Minibinder mutations against a fungal Rieske domain-containing protein

This site posed a problem of mixed chemistry. The target, a Rieske domain-containing protein from leotiomyceta, presented loops bearing phenylalanine and proline alongside an N-terminal stretch rich in arginine and lysine, so a binder had to accommodate both nonpolar rings and flexible, charged side chains. The starting design was a helical minibinder of 81 residues.

Target sequence: MKHRQSRLGFRNPELKVSTSKSSKAPNEFEDMNPFQQQKAAKAWHRIGLVSRIPELENHDGYRMAPKCKAFIIPKDGTSDPQAPEEADLDFSFNLANQVLVFKYQGKVHAVDHQCPHATFPLSQGKLFDIEDFGIKLSTGLTCPKHGWSFDIFTGKGDRGNYNLKLWEIDLREPSSTVETSDDDKEVWVRPKQRIG

Starting binder sequence: PSQKDIIRMQFERFAEHGEKAMLEMGISTLERLLEHMEMVEDNLFLYLENKMGMDLSEDDVDMIQDLFIDKVAELYRKYLQ

The two are predicted to dock like this:
Amino acid sequence: MKHRQSRLGFRNPELKVSTSKSSKAPNEFEDMNPFQQQKAAKAWHRIGLVSRIPELENHDGYRMAPKCKAFIIPKDGTSDPQAPEEADLDFSFNLANQVLVFKYQGKVHAVDHQCPHATFPLSQGKLFDIEDFGIKLSTGLTCPKHGWSFDIFTGKGDRGNYNLKLWEIDLREPSSTVETSDDDKEVWVRPKQRIG
Amino acid sequence: PSQKDIIRMQFERFAEHGEKAMLEMGISTLERLLEHMEMVEDNLFLYLENKMGMDLSEDDVDMIQDLFIDKVAELYRKYLQ
């Protein structure tokens, strides 16, 4: 992304810094008691077949979009777990409840769609391999807004106290109602479970 | 249609989706509205440049920024005042 100073941010530069970490609207999840919150967070959501997830064939210089999918999974558990709504990568600006799903080097990944540092879609970002001594050690995802990078296997950010939230993936046998290859699997996701 | 006509049409689409998302998210302060609409503006620039392949002049950039400043003021008066 070309670096342009938005005049909206230019008028209020402190707002860019101060609002990126904790700016989210009150929602039904925060109003729930702890048992309801835990139940909603444990639910699995069906994304679809592995074969239907686009493969990122080359990580050098390519944006993830359109080679990824995003889904709306509200934290309050109100979505249909069998068919979450797919978000439009260009026109869906409510990012807080979205999971970004993509396939890289044959492995499916699911991460928060919103950059943990700023309100910005990570689908506009780029992957890069993290290498040392000629060995690929991991893969990072760079958000184009401020250039912050996050490891897609651990969520660890390259700076600050910002980490990318990962979603758990469960690969299940497809339902018997569709024509699928024997090798195809069904992708199910949920927020990564935490102790405390 | 001229390049500026196309830009105005796409601005209206992005602003409309931005307004809908603002309401969905319960954005109720000027601070949050500014942050939200800056993101919408950034995504319009990306769409025009990357998806539509446009070369934006300085005048085009100024027009888009002015449109978003005016839209923020409109949304503020409509919803936050």

All structures and outcomes here came from computational prediction, and none was measured in an assay. Each candidate carried one binder mutation and was compared with the parent, meaning the best design up to that point.

1. The first candidate carried p.Gly18Val in helix 1, where the glycine had only grazed target Phe93. Relative to the parent, the mutation made the predicted interaction weaker, and it was dropped. Val18 and binder His36 both came to rest against Phe93, but binder Asn43 lost that ring and binder Glu38 lost target Leu8. The branched side chain may have disturbed the fit of its neighbors.

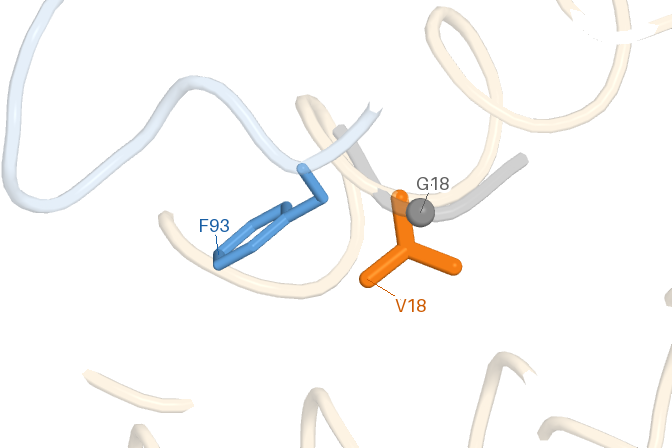
The site of p.Gly18Val beside target Phe93, with the old residue in gray, the new one in orange and the target in blue. In every panel, a dashed line is a polar contact in that particular model; the description keeps to bonds found in a majority of the models.

2. The mutation p.Ala21Gln enlarged a helix 1 alanine that had sat against target Phe93 and Asn94. With it, the binder was predicted to grip the target far worse, and the alanine stayed. The complex could not be modelled reliably, so the new contacts were unknown. One plausible reading was that a space suited to a methyl group could not take a long, polar side chain.

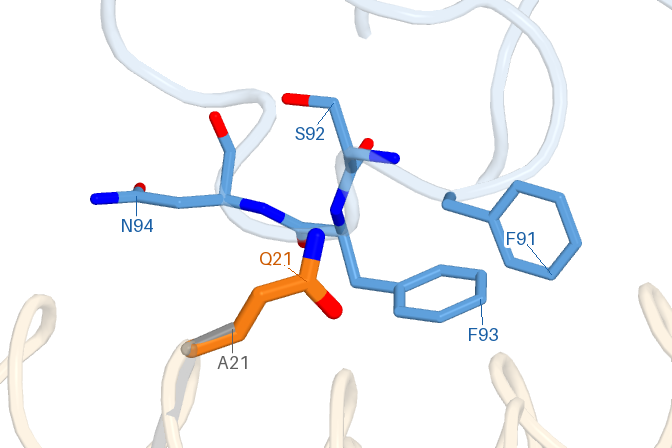
The p.Ala21Gln candidate laid onto the parent's pose, with target Phe91, Ser92, Phe93 and Asn94.

3. In helix 3, p.Asp66Glu lengthened an aspartate that had formed a salt bridge with target Arg7. Swapping it in left an about equally good binder in the prediction, and the parent was retained. Glu66 formed the same bridge, which suggested that the flexible arginine could meet a carboxylate at either length.

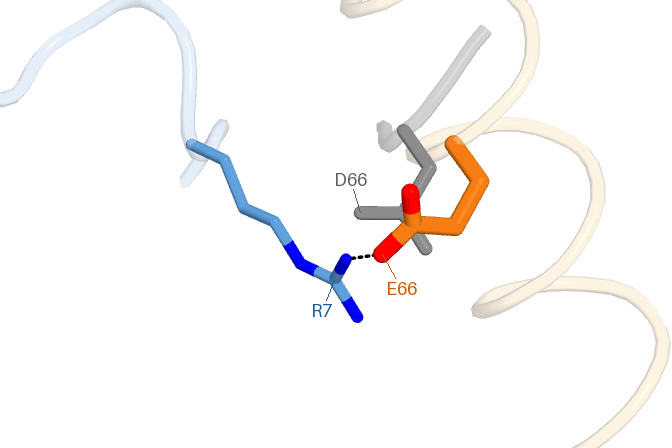
Binder mutation p.Asp66Glu with target Arg7.

4. The next candidate carried p.Asn43Leu in helix 2, where the asparagine had lain against target Phe93 and Pro121. Per the model, the mutation probably boosted affinity by a large margin, and this candidate became the parent. Leu43 kept both contacts and added target Phe120 and Gln124. An amide is costly to bury without hydrogen-bond partners, so a hydrocarbon side chain of similar size likely suited this largely nonpolar patch better.

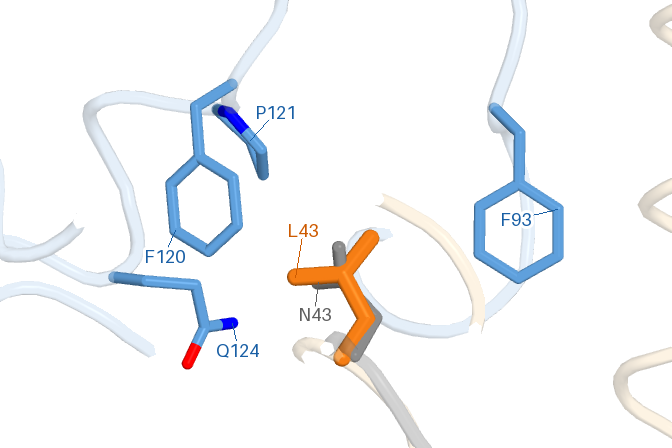
Binder mutation p.Asn43Leu among target Phe93, Phe120, Pro121 and Gln124.

5. In helix 1, p.Met25Gln replaced a methionine that had leaned on target Asn94. Relative to the parent, which now contained Leu43, the computed interaction was neither stronger nor weaker, and the mutation was not kept. Gln25 leaned on the same asparagine, so this contact apparently tolerated a polar side chain of similar length.

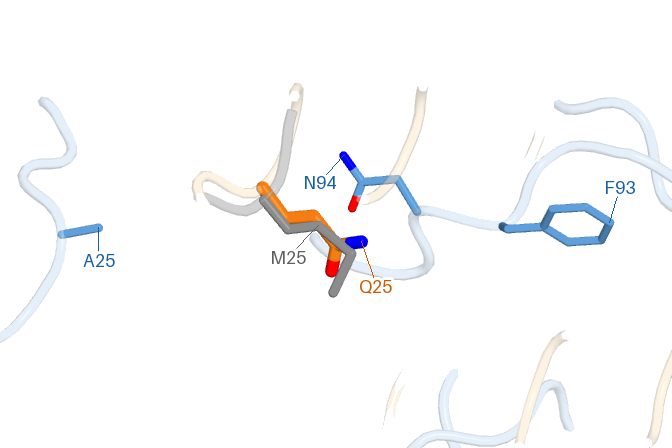
Binder mutation p.Met25Gln with target Ala25, Phe93 and Asn94.

6. The mutation p.Glu58Lys reversed the charge of a helix 3 residue that had no consistent contact with the target. With it, the binder was expected to grip about the same, and the parent stood. Lys58 found no lasting partner either, probably because the position lay too far from the target for its charge to matter.

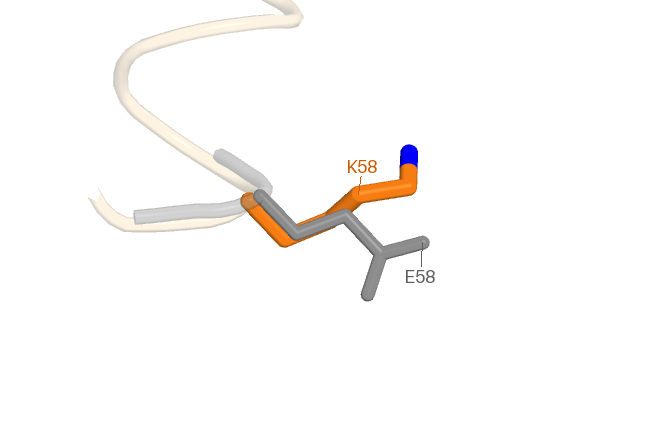
Binder mutation p.Glu58Lys, with no target residue near enough to draw.

7. Also in helix 3, p.Asp70Glu extended an aspartate that had not engaged the target in any regular way. Swapping in glutamate left predicted binding about as strong as before, and it was not carried forward. Glu70 likewise stayed out of contact, as seemed reasonable for a small change that preserved the charge.

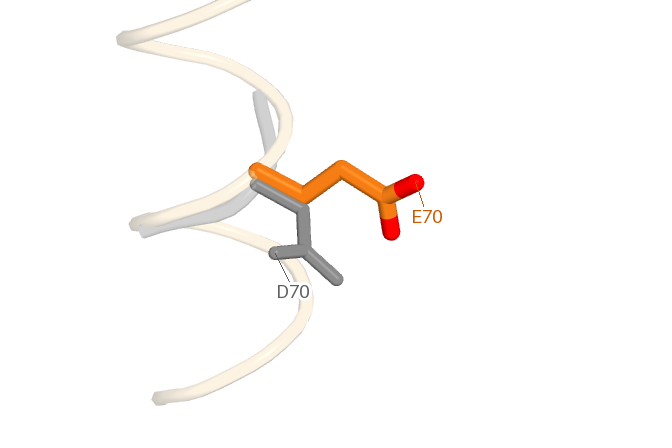
Binder mutation p.Asp70Glu, with no target residue within drawing range.

8. This candidate carried p.Ile69Glu, at a helix 3 isoleucine that had rested against target Arg7. Per the model, the mutation probably raised affinity greatly, and it joined Leu43 in the parent. Glu69 lay along target Arg7 and Arg11 and formed salt bridges with both, while binder Glu24 regained a hydrogen bond to target Asn94 seen in the starting design. The two arginines sat a helical turn apart, and the gain likely came from placing a negative charge within reach of both.

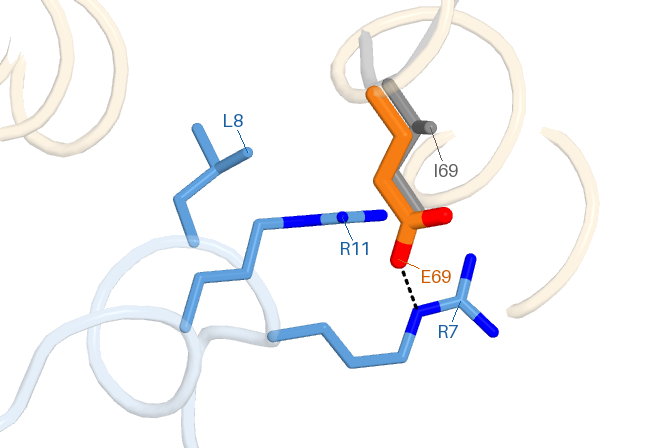
Binder mutation p.Ile69Glu with target Arg7, Leu8 and Arg11.

9. In the loop after helix 1, p.Ser28Thr added a methyl group to a serine that had hydrogen-bonded to target Ser23. Relative to the parent, the modelled interaction was essentially unchanged, and the serine stayed. Thr28 held no persistent contact, while binder Glu38 gained a salt bridge with target Lys16. Either the loop hydrogen bond was worth little or the new bridge offset its loss.

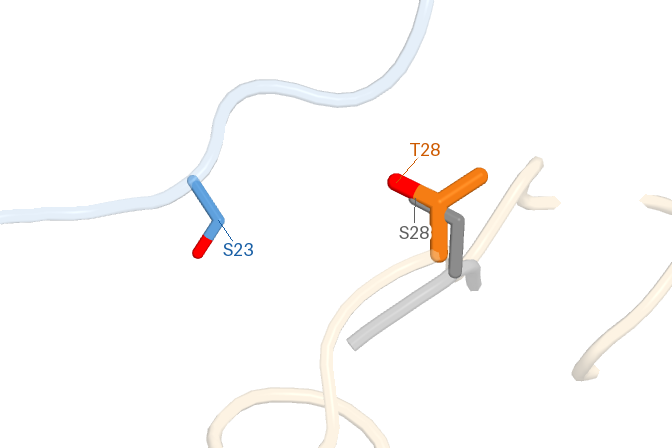
Binder mutation p.Ser28Thr beside target Ser23.

10. The mutation p.Glu69Lys reversed the charge of the glutamate that had bridged target Arg7 and Arg11. With it, the binder was predicted to grip the target worse, so Glu69 was retained. Lys69 lost both salt bridges and only brushed target Leu8. Glutamate had now outperformed both a neutral and a positive residue here, which supported charge pairing as the explanation.

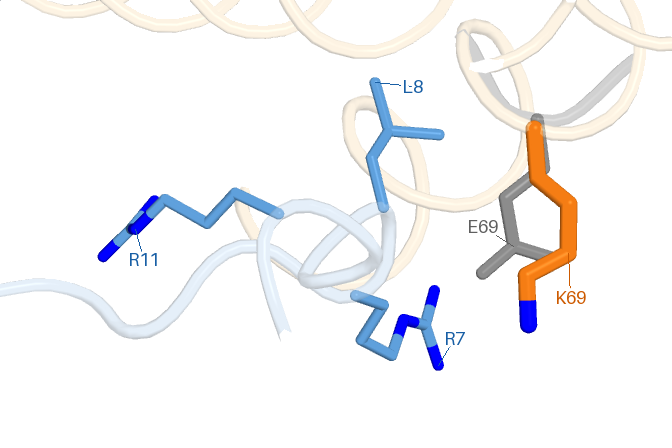
Binder mutation p.Glu69Lys with target Arg7, Leu8 and Arg11.

11. Early in helix 2, p.Arg32Glu replaced an arginine in glancing contact with target Ser23 and Lys24. Swapping in the acid left a binder of about equal computed strength, and the parent was unchanged. Glu32 settled against target Ser22 and formed no salt bridge with Lys24. A nearby opposite charge was apparently not enough to secure a gain.

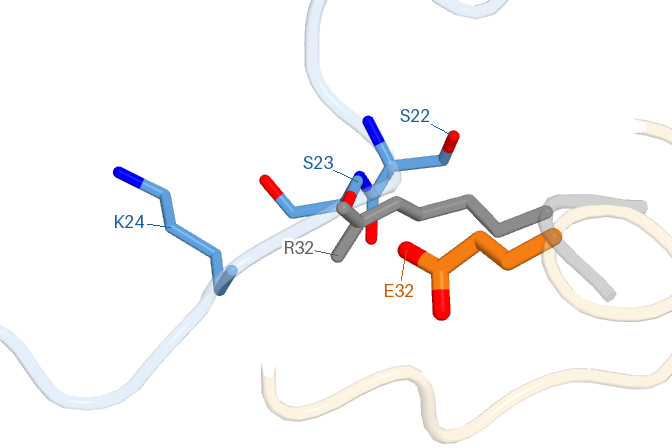
Binder mutation p.Arg32Glu with target Ser22, Ser23 and Lys24.

12. Late in helix 2, p.Glu49Asp shortened a glutamate that had lain against target Lys2 and formed salt bridges with it and target Arg4. Per the model, the mutation probably did not alter affinity, and it was not kept. Asp49 had no stable partner and the binder shifted: its Leu34 lost target Leu8, and its Glu38 and Glu41 lost target Ser6. The contacts did not explain why these losses cost so little.

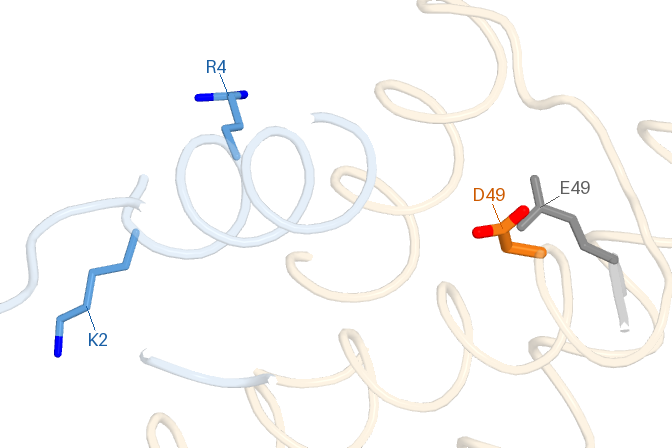
Binder mutation p.Glu49Asp with target Lys2 and Arg4.

13. The mutation p.Tyr47Ser removed a helix 2 ring that had pressed against target Asp90 and Phe91. Relative to the parent, it made the predicted interaction neither stronger nor weaker, and the tyrosine stayed. Ser47 no longer reached the target reliably. The ring may have been dispensable because helix 1 of the binder also covered Phe91.

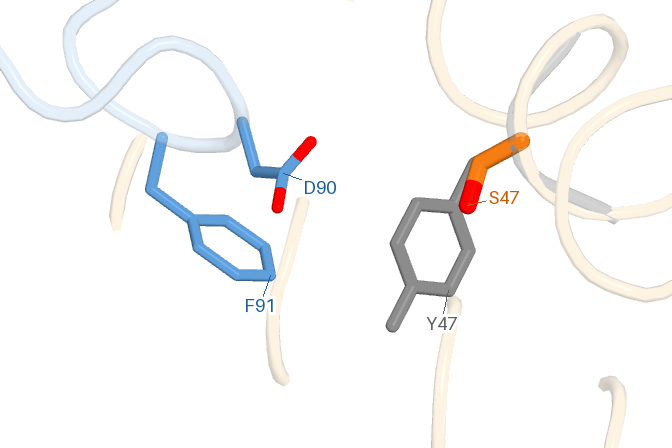
Binder mutation p.Tyr47Ser with target Asp90 and Phe91.

14. In helix 1, p.Arg13Glu reversed the charge of an arginine that had lain against target Phe91. With it, the modelled binder gripped the target far worse, and the mutation was dropped. Glu13 still touched Phe91, but binder Tyr47 lost that ring, and binder Glu49 lost its packing and salt bridge with target Lys2. Similar losses had been tolerated in candidates 12 and 13, so they were an unlikely full explanation. Arginine may have suited the electron-rich ring better, or glutamate may have been repelled by neighboring target Asp90.

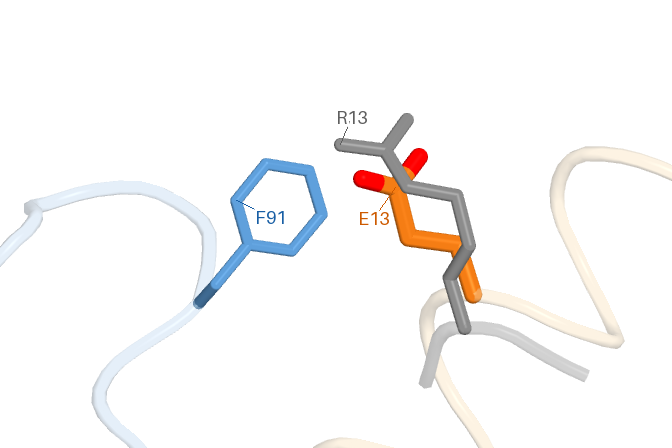
Binder mutation p.Arg13Glu beside target Phe91.

15. This candidate carried p.Glu49Lys, putting a positive charge where glutamate had paired with target Lys2 and Arg4. Swapping it in left an about equally good binder by prediction, and the parent stood. Lys49 made no sustained contact. Since aspartate and lysine had both given up the bridges without a clear penalty, these pairings near the target's N terminus probably contributed little.

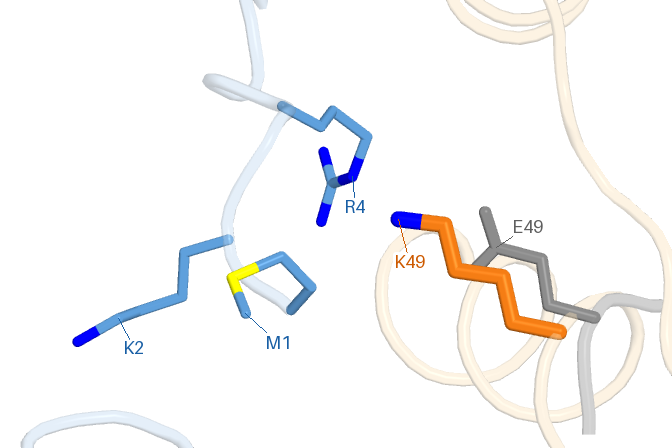
Binder mutation p.Glu49Lys with target Met1, Lys2 and Arg4.

16. In the loop between helices 1 and 2, p.Thr29Phe replaced a threonine that had skimmed target Ser22. Per the model, affinity probably stayed about the same, and the mutation was not adopted. Phe29 rested on target Ser23 and binder Leu30 reached target Leu15, while binder Glu24 lost its hydrogen bond to target Asn94. A small polar serine likely offered the ring little surface to bury.

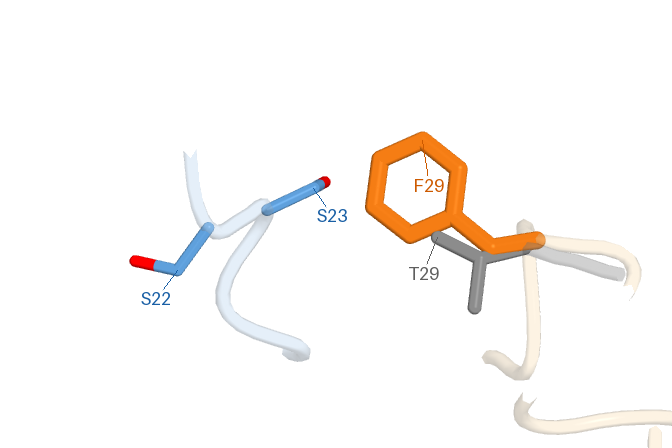
Binder mutation p.Thr29Phe with target Ser22 and Ser23.

17. In the same loop, p.Gly26Asp added a side chain where glycine had made only faint contact with target Ala25. Relative to the parent, the computed interaction was about as strong, and the glycine stayed. Asp26 merely grazed target Ser23, Lys24 and Ala25, and binder Gln65 lost its hydrogen bond to target Arg7. The acid formed no bridge to the lysine and probably remained mostly in water.

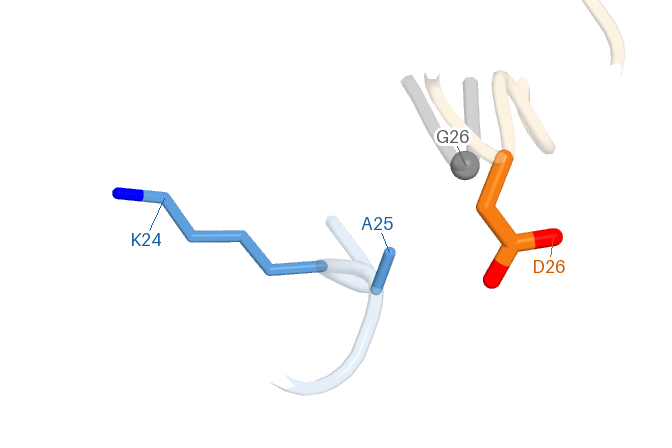
Binder mutation p.Gly26Asp with target Lys24 and Ala25.

18. In helix 2, p.His36Leu replaced a histidine that had lightly touched target Phe93. With it, the binder was expected to grip the target about the same, and the parent was retained. Leu36 touched the ring just as lightly, and the hydrogen bond from binder Glu24 to target Asn94 was lost. Added hydrophobicity seemed to bring little without close packing.

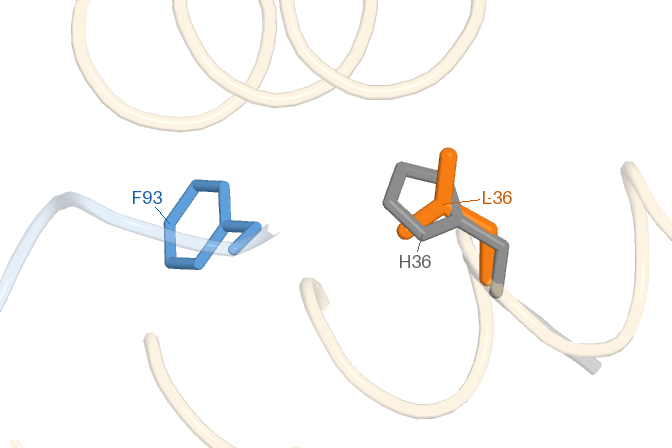
Binder mutation p.His36Leu beside target Phe93.

The best design overall was candidate 8, which combined p.Asn43Leu and p.Ile69Glu. It was predicted to bind far better than the starting design, and its interface was modelled with confidence.

Final binder sequence: PSQKDIIRMQFERFAEHGEKAMLEMGISTLERLLEHMEMVEDLLFLYLENKMGMDLSEDDVDMIQDLFEDKVAELYRKYLQ

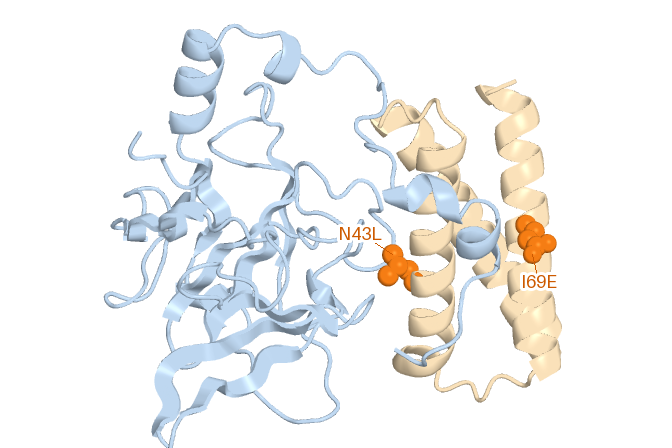
The whole final complex, with the target in pale blue, the binder in pale orange and the side chains that differ from the start as orange spheres.

The predictions favored a binder that matched two distinct parts of this target. One was the largely nonpolar patch of target Phe93, Phe120 and Pro121, which preferred leucine to asparagine at binder position 43. The other was the pair of target Arg7 and Arg11, which preferred glutamate at binder position 69, while either acid served at position 66. In binder helix 1, the predictions favored arginine at 13 against target Phe91, and small residues at 18 and 21 beside target Phe93. Binder Phe14, His17, Met39, Val40 and Leu46 also covered the target's rings, and binder Glu38 and Asp42 paired with target Lys145, but none of these was tested by mutation.

The substitutions tried at binder positions 25, 26, 28, 29, 32, 36, 47, 49, 58 and 70 made little predicted difference, even where a salt bridge or ring contact disappeared. The changes to avoid, according to the predictions, were added bulk at binder positions 18 and 21, an acid at 13, and a positive charge at 69 facing the target's arginines.